The target was a DUF3310 domain-containing protein from unclassified Caudoviricetes.

Target sequence (residues cited without a prefix): MNKDMVNHPSHYNKGKYEVIDVIEDWRLGFSLGNAIKYIARCEHKGNKKQDLEKAMFYVKRFYEKQIQEPLHEEGYNIKLENVLNDWGLSPMLTLSIYYIYRYALGLEHINIMIEVHRLLSIESEKEE

Starting antibody Fv (heavy chain H: and light chain L:, each numbered sequentially): VH: QVQLVESGGGVVQPGRSLRLSCAASGFTISDYHMHWVRQTTGKGLEWVAIITANGGRKYYADSVKGRLTISRDNSKNTLYLQMNSLRVEDTALYYCAREDKLPNSSFLEILIWGQGTMVTVSS VL: DIQMTQSPSTLSASVGDRVTITCRASQSILIILAWYQQKPGKAPNLLIYKASSLHSGVPSRFSGSGSGTEFTLTISSLQPDDFATYYCQQPLDLYTFGQGTRVEIK

A model of the two together, with the target as the first chain:
């Protein structure tokens, strides 16, 4: 999908925070990394409900498997406030990212993923 | 009964060090996120540091980074604040505090506070 | 760092008055805002979390509103027990308190 690179090369470089850079800096594993990916893209790709269902799947997978993620010595330099200002997401999606961020920093118990799933579900229902 | 009792405050000269203690009773300190929060007449409340439950991850306000260190001793059920290179602006009442999950909510907030211990940094 | 600015710094009011305190964040913090009450010589007590949710045991005359960068704490009918200092606090990116608003009698 390089339509923007062909037509408007300088425009595709205007995003400040790429999803992959956020995932890597917050040291997120496969499940929560995918959850962030689908949350970040859902308002921009024309399949919002489907993307939210994918995000919910990965959050549920993370919680049901009781995945243990170690805290790393390095990383955690990208500030949540800057990501949220850059991405401009709806309140429910923003709160979902807030909880995932707090979990990544060790500030939340894994049970917070039940609340993340609930918030994503509420946002998904707005599409119908 | 859940209780936090701070101690170790006093009057010290700029550039000196001081260690604050917070004895916890009625709960296991490593089960909760624990905070230091300080208070002055001019600035009011100022968050200083957190040490997380499990794993003991530490975060600091920018104003104290590199000078103040939060730690705990689980065998003594005690939280500490090591304060080095003290400055006049570190003069404050220092509270130890426990972060709790709110009833019927996913939110965590600072709910249990000690009485505070006074630190005065002056020439 | 997210700065939190309260207004007014001091407010004089009588029992029965409607009191409004404003808190401004330097950046959007959505609804992730708490209000604390502190009486002289006592530790702070939580009043409101998530901008508008009342903490257990807090009287219904307290209410919170707002989102983004502007937030309001309202006391609908001031009682003698409500003369205190009020702090807003953001827990979105670590923690920052406002400078406080002291509510005084008369």
């Amino acid at each position: 999908m390089n339509k923007d690179m062909v037509n408007h090369p300088s425009h595709y470089n205007k995003g400040k925070y790429e999803v992959i850079d956020v995932i890597e800096d917050w040291r997120l594993g496969f499940s929560l990394g995918n959850a962030i990916k689908y949350i970040a893209r859902c308002e921009h790709k024309g399949n919002k409900k489907q993307d939210l269902e994918k995000a919910m799947f990965y959050v549920k997978r993370f919680y049901e498997k009781q995945i243990q993620e170690p805290l790393h010595e390095e990383g955690y330099n990208i500030k949540l406030e800057n990501v949220l200002n850059d991405w401009g997401l709806s309140p429910m999606l923003t709160l979902s990212i807030y909880y995932i961020y707090r979990y990544a920093l060790g500030l939340e118990h894994i049970n917070i993923m039940i609340e993340v799933h609930r918030l994503l579900s509420i946002e998904s229902e707005k599409e119908e | 009964q859940v209780q936090l009792v701070e101690s170790g405050g006093g009057v010290v000269q700029p550039g000196r060090s001081l260690r604050l203690s917070c004895a916890a009773s009625g709960f296991t300190i490593s089960d909760y996120h624990m905070h230091w929060v300080r208070q002055t007449t001019g600035k009011g409340l100022e968050w200083v540091a957190i040490i997380t439950a499990n794993g003991g991850r530490k975060y600091y306000a920018d104003s104290v980074k590199g000078r103040l260190t939060i730690s705990r001793d689980n065998s003594k059920n005690t939280l500490y604040l090591q304060m080095n290179s003290l400055r006049v602006e570190d003069t404050a009442l220092y509270y130890c505090a426990r972060e709790d999950k709110l009833p019927n909510s996913s939110f965590l907030e600072i709910l249990i506070w000690g009485q505070g211990t006074m630190v005065t940094v002056s020439s | 760092d997210i700065q939190m600015t309260q207004s007014p710094s001091t407010l004089s009011a009588s029992v029965g008055d409607r009191v409004t305190i404003t808190c401004r964040a330097s950046q959007s913090i959505l609804i992730i805002l708490a209000w604390y009450q502190q009486k002289p010589g006592k530790a702070p007590n939580l009043l409101i979390y998530k901008a508008s949710s009342l903490h257990s045991g807090v009287p219904s005359r307290f209410s919170g509103s707002g989102s983004g960068t502007e937030f309001t704490l309202t006391i609908s009918s001031l009682q003698p027990d409500d003369f205190a200092t009020y702090y807003c606090q953001q827990p979105l990116d670590l923690y920052t308190f406002g400078q406080g608003t002291r509510v005084e009698i008369k």

Every structure and binding outcome here was predicted by modelling rather than measured.

The H:S106F variant roughly matched the starting design in predicted affinity. In CDR-H3, serine had hydrogen-bonded to Y99 and touched E115, whereas phenylalanine lay against N111, I112, I114 and E115. The wider packing may have offset the loss of that bond and of another between L:Q27 and N85. The starting design remained the current lead.

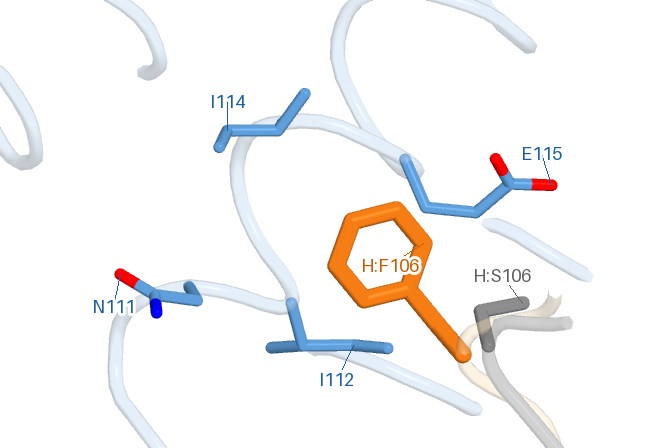
H:S106F near N111, I112, I114 and E115, with the old binder overlaid on the new pose (old side chain gray, new orange, target residues blue). Each close-up shows one of several predicted models, with close polar atoms joined by dashes; the text counts only contacts that most of the models share.

For predicted binding, H:Y59T was strongly detrimental. The CDR-H2 tyrosine had rested against L105 and hydrogen-bonded to its backbone. With threonine, which was probably too short to do either, the complex could not be modelled reliably.

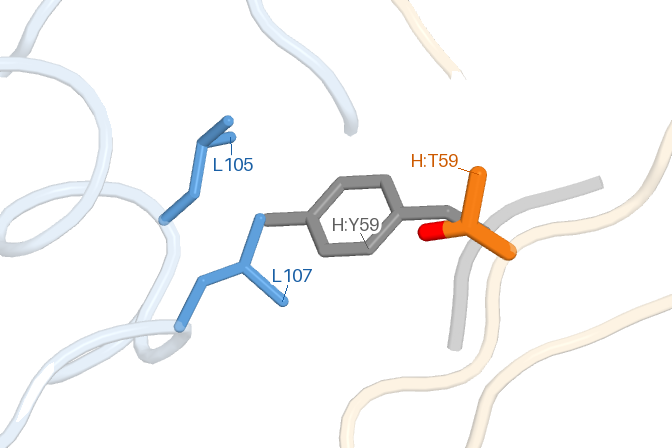
H:Y59T beside L105 and L107.

The H:T52I variant showed reduced binding in the model. Isoleucine pressed against G106 and L107, which this CDR-H2 threonine had only grazed, and H:H33 gained a bond to the G106 backbone. However, H:S106 lost contact with E115 and L:Q27 its bond to N85, suggesting that local packing came at a cost elsewhere.

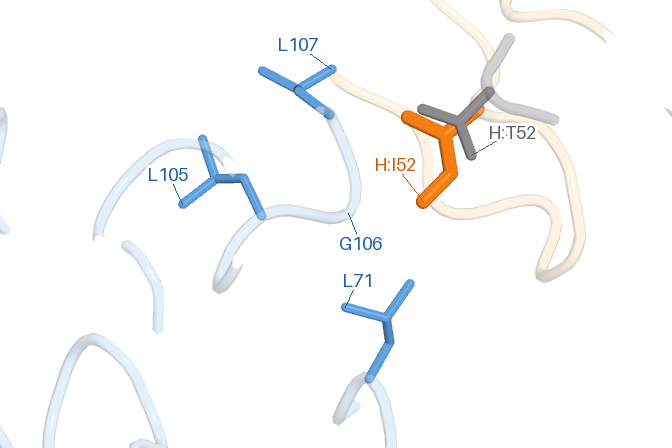
H:T52I with L71, L105, G106 and L107.

With L:L30Y in CDR-L1, predicted affinity increased greatly. Leucine had contacted T94, and the larger tyrosine also reached the target's P91. L:D93 exchanged its bond to the L80 backbone for a salt bridge with K79, and both it and L:L92 settled against E81, so the benefit may have extended beyond the ring itself. This variant became the current lead.

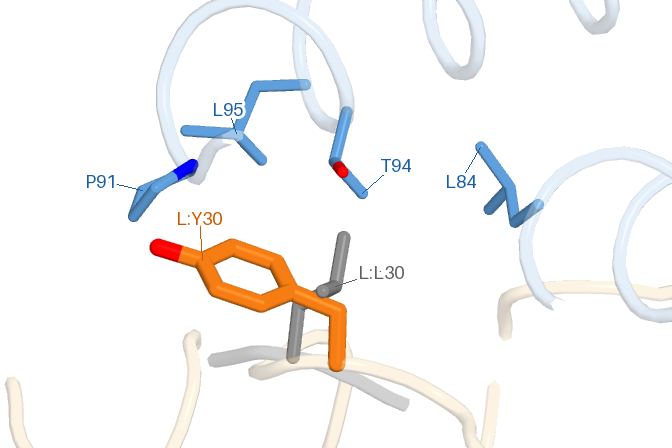
L:L30Y among the target's L84, P91, T94 and L95.

H:N54R was predicted to be neutral for binding and was not kept. The CDR-H2 asparagine had lacked a stable partner, while arginine met Y103 and hydrogen-bonded to its backbone. The cost of ordering a long, flexible side chain may have cancelled that gain.

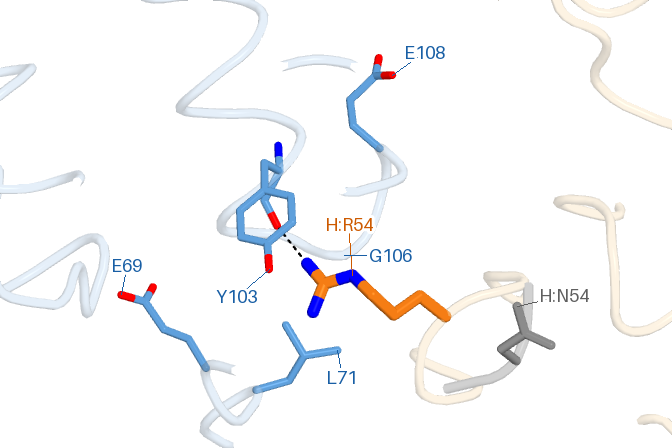
H:N54R near E69, L71, Y103, G106 and E108, with the old binder overlaid on the new pose.

The variant combining H:Y59D and L:I31E showed sharply reduced predicted binding, and no dependable pose emerged. Acidic groups replaced both the tyrosine that held L105 and an isoleucine that brushed L95. Charge beside these leucines was plausibly unfavorable, although the two effects could not be separated.

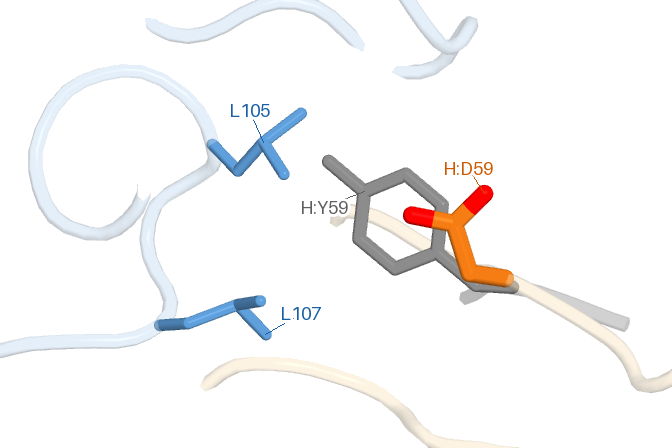
H:Y59D beside L105 and L107.

With H:T52V and L:S28M, computed affinity decreased relative to the current lead. Valine, like isoleucine earlier, sat more closely against G106 and L107, while methionine gave up the serine's marginal contacts with E81 and N85. L:L92 gained contact with L84, but the salt bridge from L:D93 to K79 disappeared. Either mutation could have been responsible.

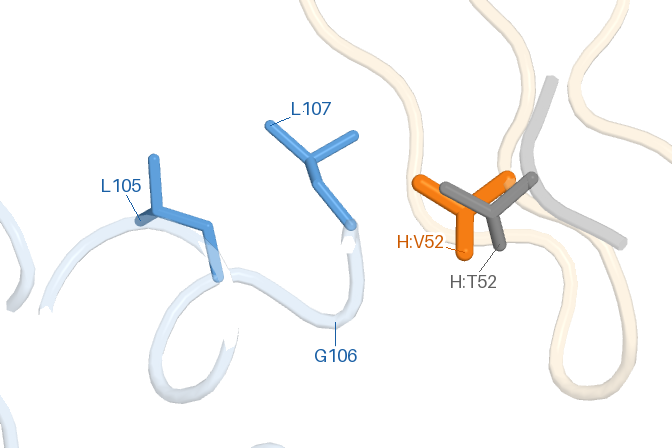
H:T52V next to L105, G106 and L107.

For modelled binding, H:S105T was neutral. Neither side chain at this CDR-H3 position engaged the target consistently, and a new contact between H:Y59 and L107 brought no evident advantage. Serine was retained.

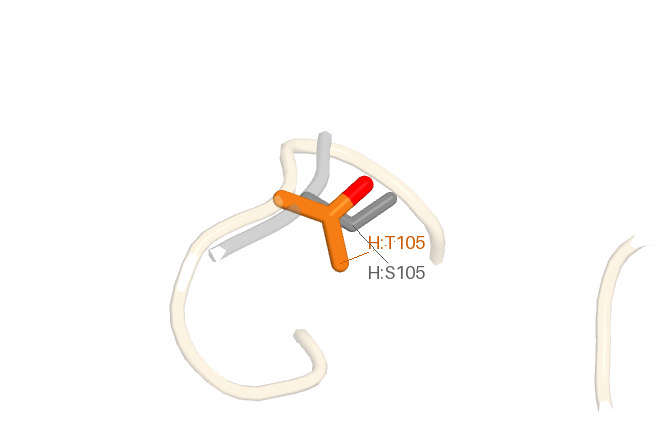
H:S105T, with no target residue close enough to be drawn.

The variant carrying H:Y59S and H:E99Q showed much weaker predicted binding and could not be placed on the target with confidence. It removed both the tyrosine that bonded to L105 and the CDR-H3 charge that paired with R102. Since replacing the tyrosine alone had already been damaging, the salt bridge's contribution remained uncertain.

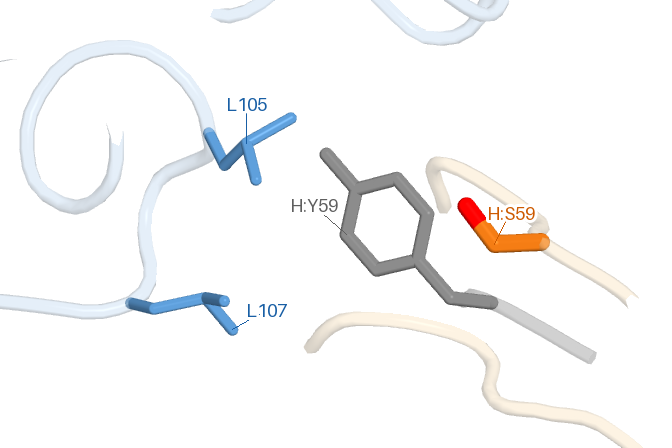
H:Y59S beside L105 and L107.

With H:S106K, expected affinity fell below that of the current lead. Lysine kept the serine's contact with E115 and added I112, but formed no salt bridge. Meanwhile, L:D93 traded its pairing with K79 for a bond to the L80 backbone and contact with Y101, possibly a poor exchange.

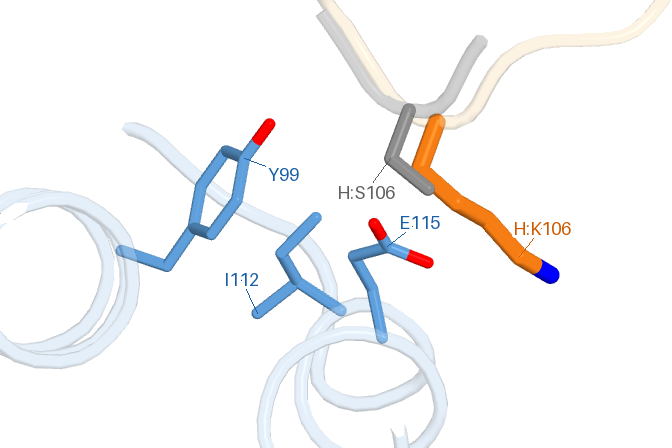
H:S106K with Y99, I112 and E115.

L:L92P was predicted to be highly detrimental to binding. The CDR-L3 leucine had covered L80 and E81, whereas proline lay against Y98. The backbone bond from L:P91 to Y98 and the L:D93 salt bridge were lost, and new interactions of L:D1 with K79 and L:Q27 with E81 did not compensate. Consecutive prolines may have distorted the loop.

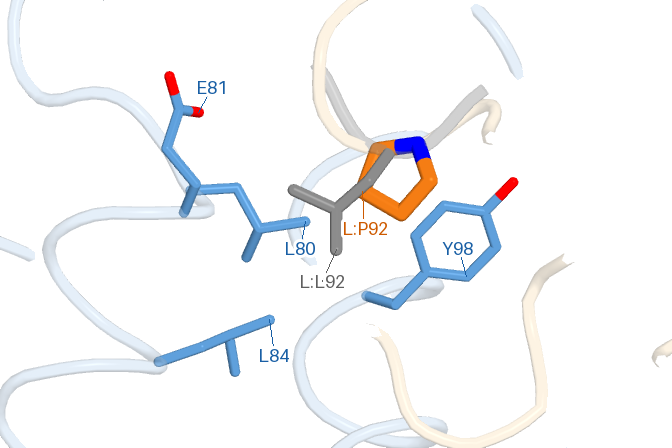
L:L92P among L80, E81, L84 and Y98.

The L:P91R variant showed improved predicted binding and became the current lead. Arginine preserved the backbone bond to Y98 but placed a positive charge near R102. Elsewhere, H:Y59 gained contact with L107 and L:D93 lost its bond to Y101. These contacts did not readily explain the improvement.

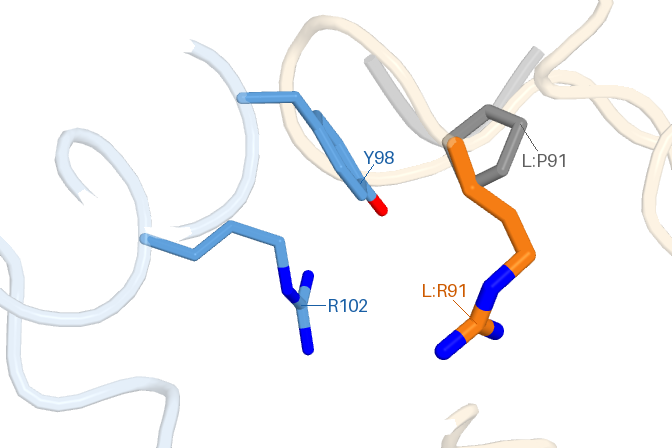
L:P91R near Y98 and R102.

When H:N54R was introduced into this background, modelled affinity approximately matched the current lead. Asparagine had skimmed L71 and G106, while arginine bonded to the E69 backbone. Gains elsewhere, including a bond from L:Q27 to E81, were apparently balanced by losses at L105, L80 and K79, and the mutation was set aside.

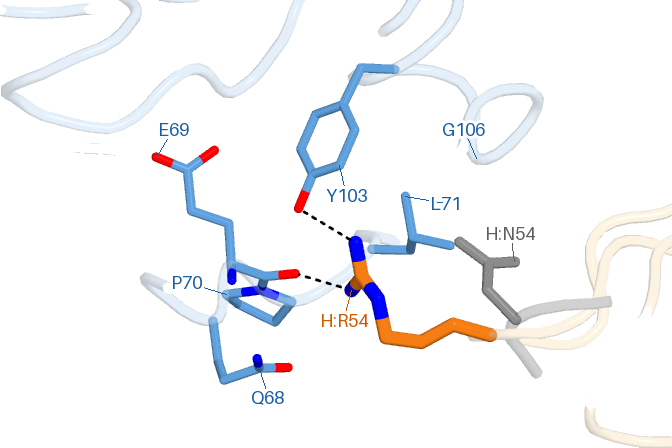
H:N54R with Q68, E69, P70, L71, Y103 and G106.

Together, H:F107L and L:Y30S were neutral for predicted binding, and neither was adopted. The CDR-H3 leucine retained contact with Y99 and added E115, which also formed a salt bridge with L:K50. Serine still touched T94 but lacked the packing and backbone bond that tyrosine had by then made with L84. Gains at one site may have masked losses at the other.

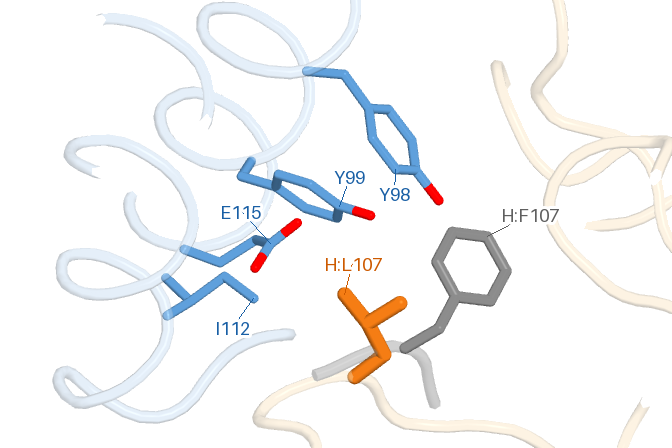
H:F107L among Y98, Y99, I112 and E115.

The variant pairing H:H33N with H:N54R showed improved binding in the model and became the current lead. In CDR-H1, asparagine kept the histidine's bond to the L107 backbone, while packing against that residue passed to H:T52. Arginine now lay along Y103 and bonded to the backbones of Y103 and E108. Because H:N54R alone had been neutral, the smaller asparagine may have helped it settle, although H:H33N was never tested alone.

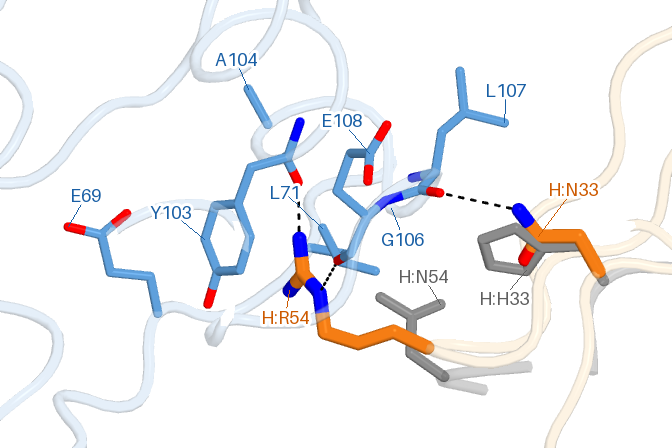
H:H33N and H:N54R near E69, L71, Y103, A104, G106, L107 and E108.

With H:S106P and L:Y30F, predicted affinity was about level with the current lead, which was retained. Proline contacted I112 in place of E115. Phenylalanine preserved the packing against L84 and T94 but lost the tyrosine's hydrogen bonds to L84 and N85. Those bonds were perhaps dispensable, or offset by new contacts of H:I50 with L107 and H:F107 with E115.

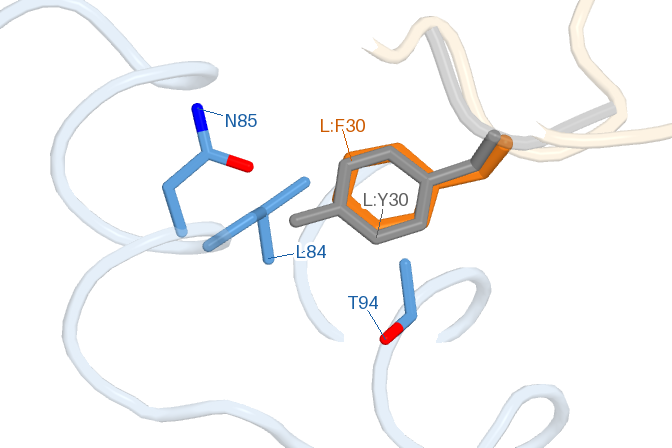
L:Y30F beside L84, N85 and T94.

For computed binding, H:Y59G was detrimental, and it was discarded. Glycine supplied neither the bond to the L105 backbone nor the packing against L105 and L107. H:R54 reached L71 and H:S106 shifted from E115 to N111 and I112, adjustments that may have limited the loss.

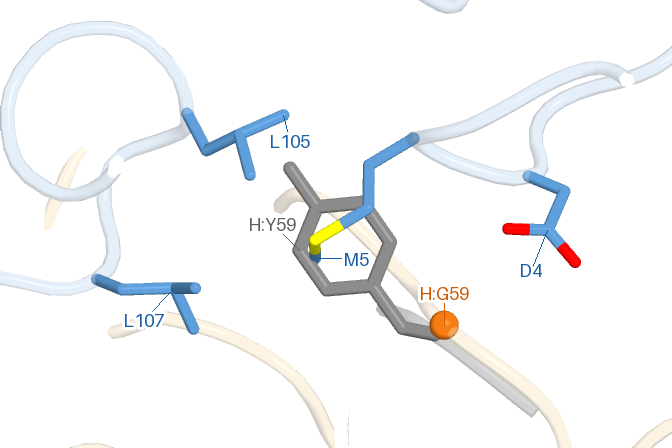
H:Y59G with D4, M5, L105 and L107.

The best design overall carried L:L30Y, L:P91R, H:H33N and H:N54R. Its interface was modelled with confidence, and its predicted binding was far better than that of the starting design.

Final sequence: VH: QVQLVESGGGVVQPGRSLRLSCAASGFTISDYNMHWVRQTTGKGLEWVAIITARGGRKYYADSVKGRLTISRDNSKNTLYLQMNSLRVEDTALYYCAREDKLPNSSFLEILIWGQGTMVTVSS VL: DIQMTQSPSTLSASVGDRVTITCRASQSIYIILAWYQQKPGKAPNLLIYKASSLHSGVPSRFSGSGSGTEFTLTISSLQPDDFATYYCQQRLDLYTFGQGTRVEIK

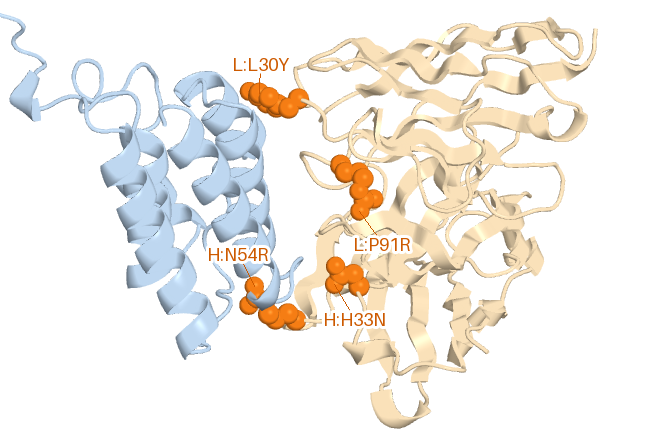
The final complex, with the target pale blue, the binder pale orange and the mutated side chains as orange spheres.

Taken together, the predictions favored a heavy chain that hydrogen-bonded to the target backbone from Y103 to E108 while covering L105 and L107. Tyrosine at H:59 was the clearest preference, since every variant replacing it fared worse. Asparagine at H:33 and arginine at H:54 helped as a pair, and threonine appeared preferable to purely hydrophobic side chains at H:52. An acidic H:E99 complemented R102, although its value was not isolated.

In the light chain, the predictions favored tyrosine over leucine at L:30, facing L84 and T94, though phenylalanine and serine were tolerated alongside other mutations. They also favored arginine at L:91, with its backbone bonded to Y98, and leucine at L:92 against L80 and E81, next to an acidic L:D93 that could pair with K79. They argued against short side chains at H:59, proline at L:92 and lysine at H:106, and against assuming that added contact alone would strengthen binding.